An aspartate juts from a helix of the minor tail protein, placing a negative charge beside a hydrophobic patch of valines, alanines and a phenylalanine. This surface is the target for a series of variants of a 118-residue nanobody. All structures and binding outcomes here come from computation, and none has been measured.

The target sequence: MKPVKLGMYGKGRTSWIDFRDVITAFEPFETSGAFHGTPVPKGDGVYIHMGQMPTDERDNFRAVGPDITYVVYSYVTPIAWHVDGAGWFRTNAGHSNTTKKHMGKLCGIDFQG

The starting nanobody: EVQLVESGGGVVQPGGSLRLSCAASGFTFSNSFDYWYRQAAGIERELIATIYSDGSTSYVDSVKGRFTISRDNSENTMYLQMNSLRAEDTGLYYCARFDISNGGKFYWGQGTLVTVSS

Residues are numbered sequentially along each chain, not by an antibody scheme. Each variant is made from, and compared with, the reference: the best design so far, initially the starting nanobody.

The first change is G103M in CDR3, where the glycine just grazes target F89, Q112 and G113. It is predicted to weaken binding. No reliable pose emerges, so a lack of room for methionine is only a guess.

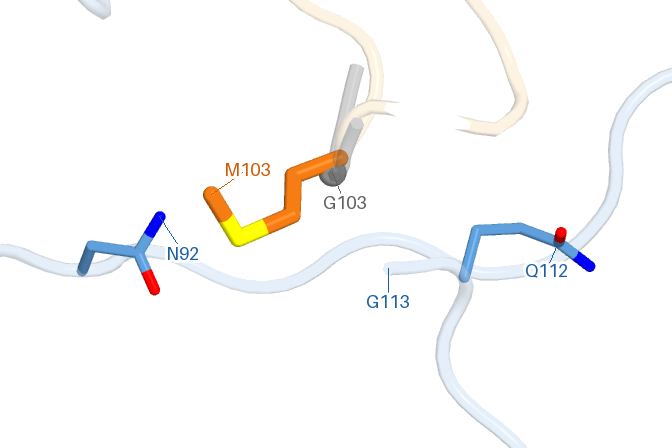
G103M near target N92, Q112 and G113, with the old side chain in gray, the new one in orange and target residues in blue. Each close-up shows one of several predicted models, with close polar atoms joined by dashes; a bond that most other predictions lack is treated as absent in the text.

G103W replaces the same lightly touching glycine with tryptophan. This variant is expected to be a weaker binder, and its placement is uncertain. Both results would fit a loop that needs glycine's small size or backbone freedom.

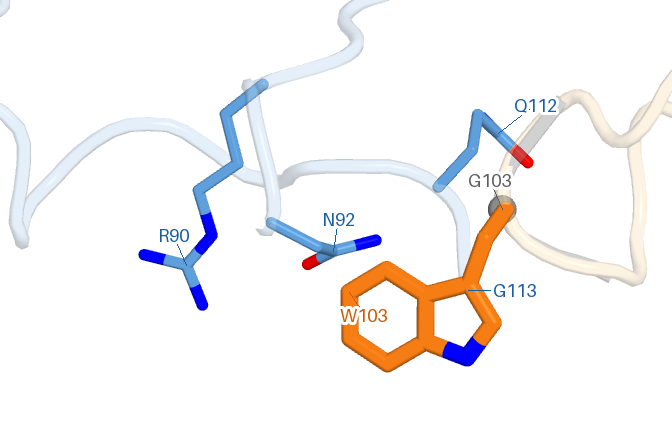
G103W with target R90, N92, Q112 and G113.

In CDR1, F33H alters a phenylalanine that rests against target V83, G85 and A86. The modelled interface deteriorates. There are no trustworthy new contacts to inspect, but in this reference a more polar ring may sacrifice packing without compensation.

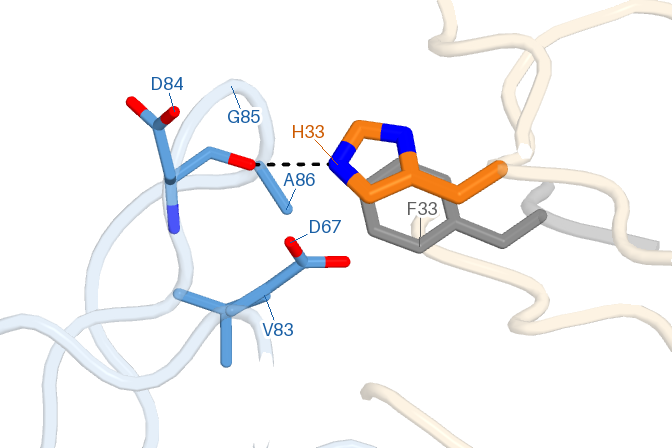
F33H beside target D67 and V83 to A86.

Y52K changes a CDR2 tyrosine that lies against target D67, the helix aspartate, and hydrogen-bonds to it. Binding is predicted to strengthen, and this variant becomes the reference. The lysine forms salt bridges with target D67 and D84, suggesting that a flexible, positive side chain suits these neighbouring acids better than a neutral ring.

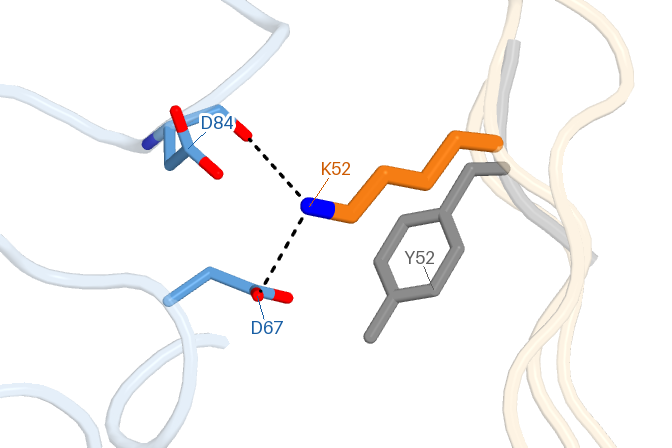
Y52K with target D67 and D84.

With K52 in place, F33I swaps the ring lying on target G85 and A86 for a branched side chain. A weaker binder is expected. The pose is unresolved, though the result hints that hydrophobicity alone is not enough here.

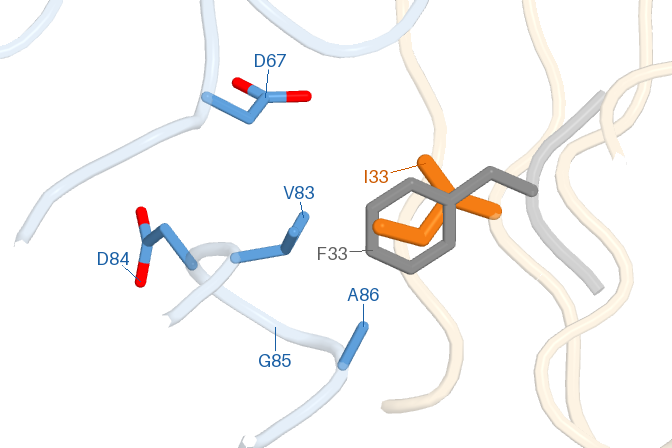
F33I near target D67 and V83 to A86.

I100M replaces a CDR3 isoleucine nestled against target A86 and Q112. The change is predicted to weaken binding greatly, leaving no dependable pose. Perhaps the longer, more flexible methionine cannot reproduce isoleucine's compact fit.

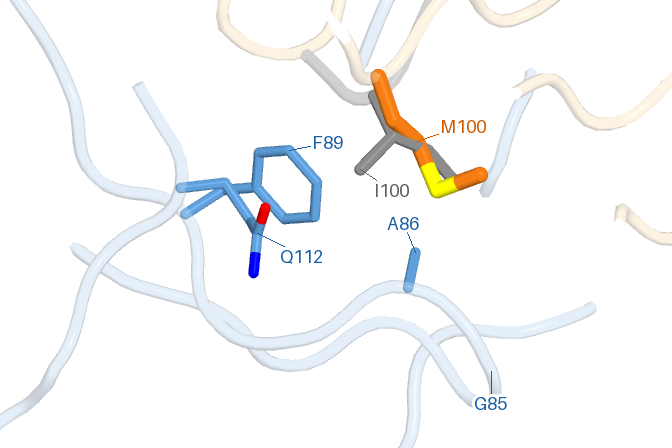
I100M among target G85, A86, F89 and Q112.

I100V instead shortens that isoleucine by one carbon. The modelled interface worsens. Valine still touches target A86 and Q112, so the contacts do not explain the loss, though it may fill the space less well.

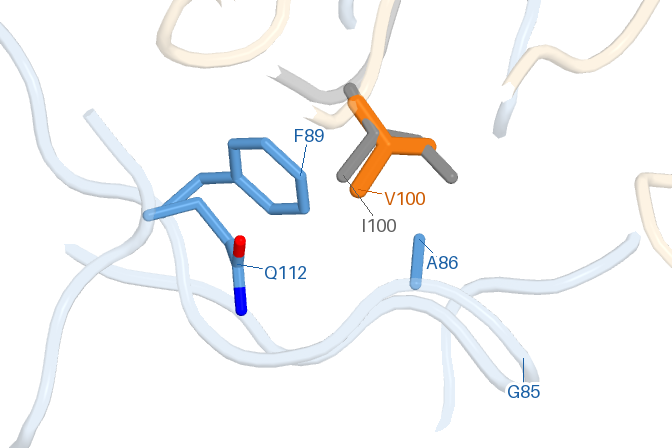
I100V among target G85, A86, F89 and Q112.

K52A cuts back the lysine that pairs with target D67 and D84. The variant is expected to be a much weaker binder and cannot be placed with confidence. Alanine offers neither lysine's charge nor tyrosine's hydrogen bond, which probably leaves those acids short of a partner.

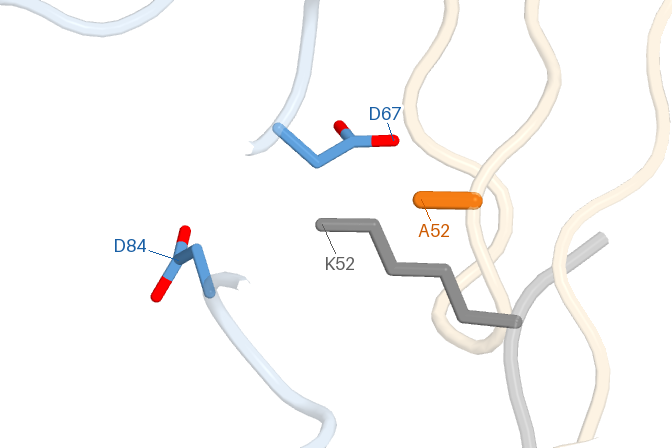
K52A with target D67 and D84.

G104L adds a side chain to a CDR3 glycine that brushes target N60 and F89. Predicted binding weakens sharply. No convincing pose is found, but leucine might crowd the target or distort the loop.

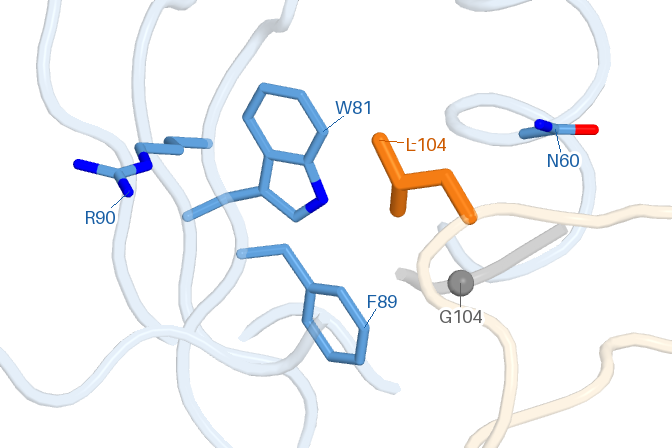
G104L near target N60, W81, F89 and R90.

F98V removes the CDR3 ring that sits on target V64, V83 and F89. The modelled interface deteriorates badly, and the new contacts are uncertain. Valine is probably too short to cover this hydrophobic patch.

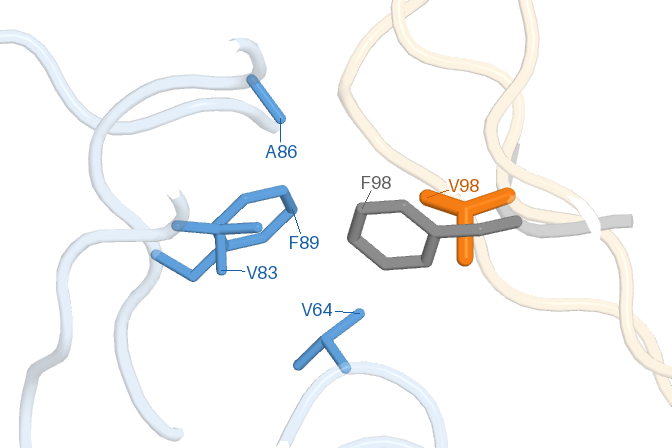
F98V with target V64, V83, A86 and F89.

Also in CDR3, S101I replaces a serine that has only a glancing contact with target G113. This is predicted to weaken binding by a wide margin. With no reliable pose and so little contact to lose, the cause is unclear, though it may lie in the shape of the loop.

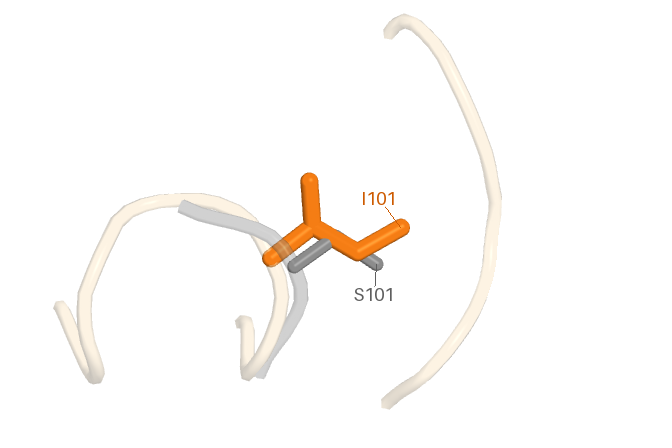
S101I, with no target residue near enough to be drawn.

S58R puts arginine at a CDR2 position where serine makes no lasting contact with the target. The result is expected to be a stronger binder, so R58 joins K52 in the reference. Arginine leans on target P66 and forms a salt bridge with target D67, and its reach and charge plausibly explain the gain. Elsewhere, binder F33 gains contact with target V83 and binder S53 hydrogen-bonds to the backbone of target G85, while binder F106 loses a backbone hydrogen bond to target N60.

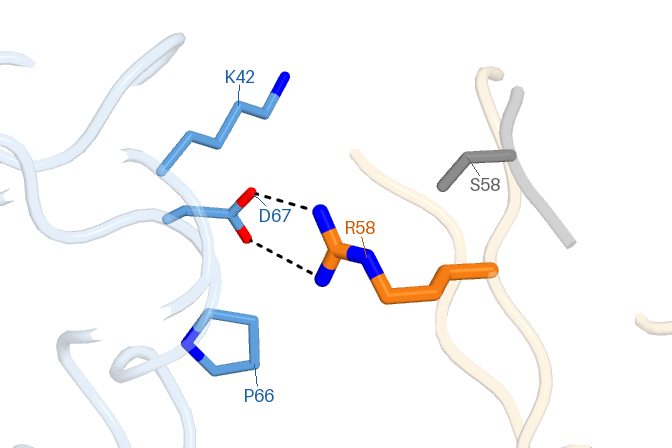
S58R with target K42, P66 and D67.

F106A strips away a CDR3 ring that lies against target N60 and A63. The modelled interface improves, and the change is carried forward. Alanine still touches target N60, and the backbone hydrogen bond to it returns. Binder Y35 gains contact with target V64 and P66, as does binder F33 with target D84. In exchange, the hydrogen bond from binder S53 disappears and binder I100 loses touch with target Q112. Removing bulk may let the nanobody settle closer to the helix.

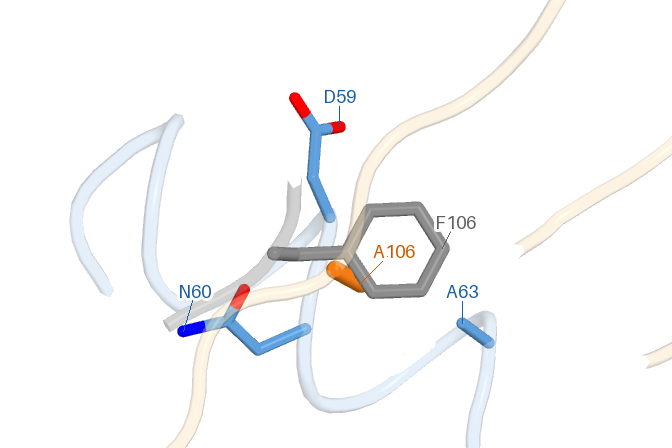
F106A beside target D59, N60 and A63.

F98Y adds a hydroxyl to the ring now resting on target V64 and F89. Binding is predicted to weaken. Tyrosine keeps both contacts, so they offer no explanation, but a polar group may be costly to bury in such nonpolar surroundings.

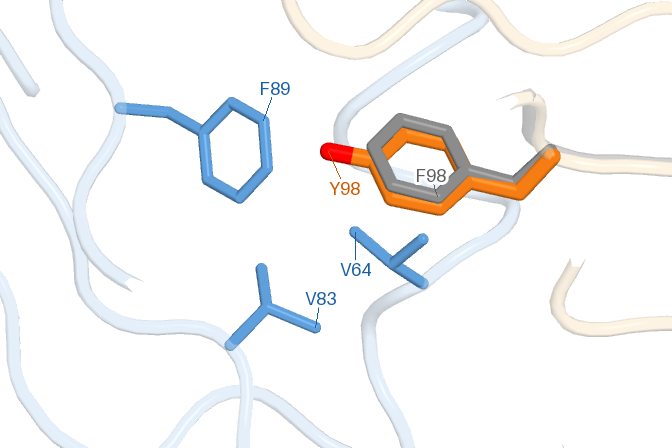
F98Y with target V64, V83 and F89.

F33H comes up again, now in a reference whose phenylalanine contacts target D67, V83, D84, G85 and A86. This time it is predicted to strengthen binding, and the reference takes on H33. Histidine stays against target G85 and A86 and hydrogen-bonds to the backbone of target D84, while binder K52 loses its own bond to that backbone. Y52K, S58R and F106A have all arrived since the earlier attempt. They may position the ring to make this bond, although no variant shows which of them matters.

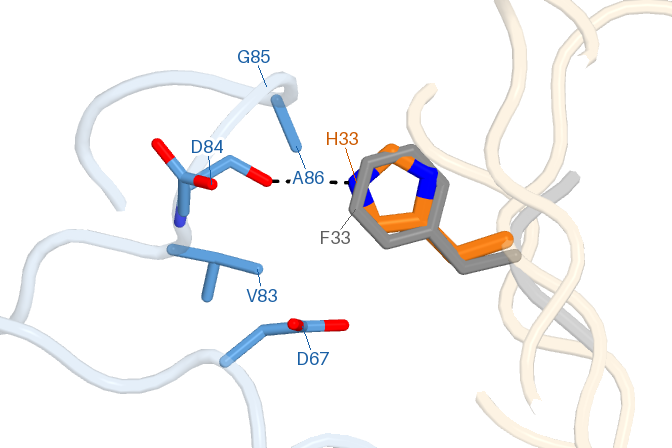
F33H alongside target D67 and V83 to A86.

H33N substitutes an amide for the ring that bonds to target D84 and covers G85 and A86. The variant is expected to bind more weakly. Asparagine keeps the hydrogen bond but loses the packing, which suggests, as isoleucine did, that a flat ring matters here.

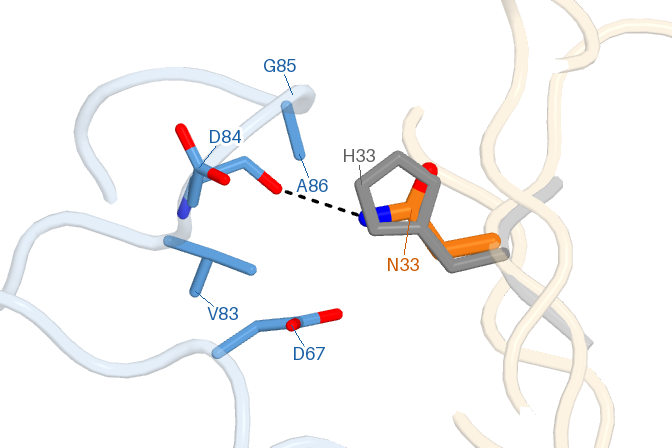
H33N alongside target D67 and V83 to A86.

Y35N shrinks a CDR1 tyrosine that lies along target A63, V64 and D67 and hydrogen-bonds to that aspartate. The modelled interface deteriorates severely. Asparagine makes only a hydrogen bond to the backbone of target A63, and binder H33 gives up target D84 and G85 to engage D67. The tyrosine seems both to cover the helix and to help hold the histidine in position.

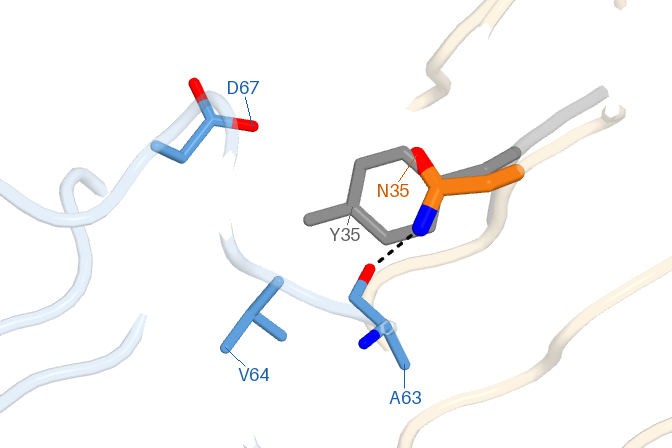
Y35N with target A63, V64 and D67.

The best design overall carries F33H, Y52K, S58R and F106A, and is expected to be a far stronger binder than the starting nanobody.

Its sequence: EVQLVESGGGVVQPGGSLRLSCAASGFTFSNSHDYWYRQAAGIERELIATIKSDGSTRYVDSVKGRFTISRDNSENTMYLQMNSLRAEDTGLYYCARFDISNGGKAYWGQGTLVTVSS

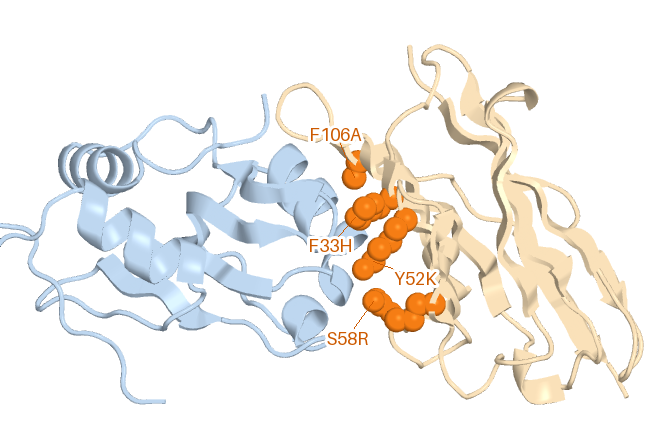
The whole final complex, with the target in pale blue, the binder in pale orange and side chains that differ from the start as orange spheres.

This interface is modelled with confidence, and it includes framework residues that no variant tests. Binder Y37 and L47 lie against target P66, and binder W108 rests on target R62 and A63. Both aromatic residues also hydrogen-bond to the target's helical backbone.

For this target, the predictions favor long, positive side chains facing the acids: binder K52 for target D67 and D84, and binder R58 for D67, despite the like charge of target K42 nearby. They favor rings at three binder positions, with phenylalanine at 98 on the hydrophobic patch, tyrosine at 35 along the helix and histidine at 33, the last only in the company of the other retained changes. In CDR3, they prefer isoleucine at 100 and a small residue at 106, whose backbone can bond to target N60.

The same predictions argue against adding bulk at binder G103, G104 or S101, adding a hydroxyl at 98, removing the charge at 52, or giving up the rings at 33, 35 and 98.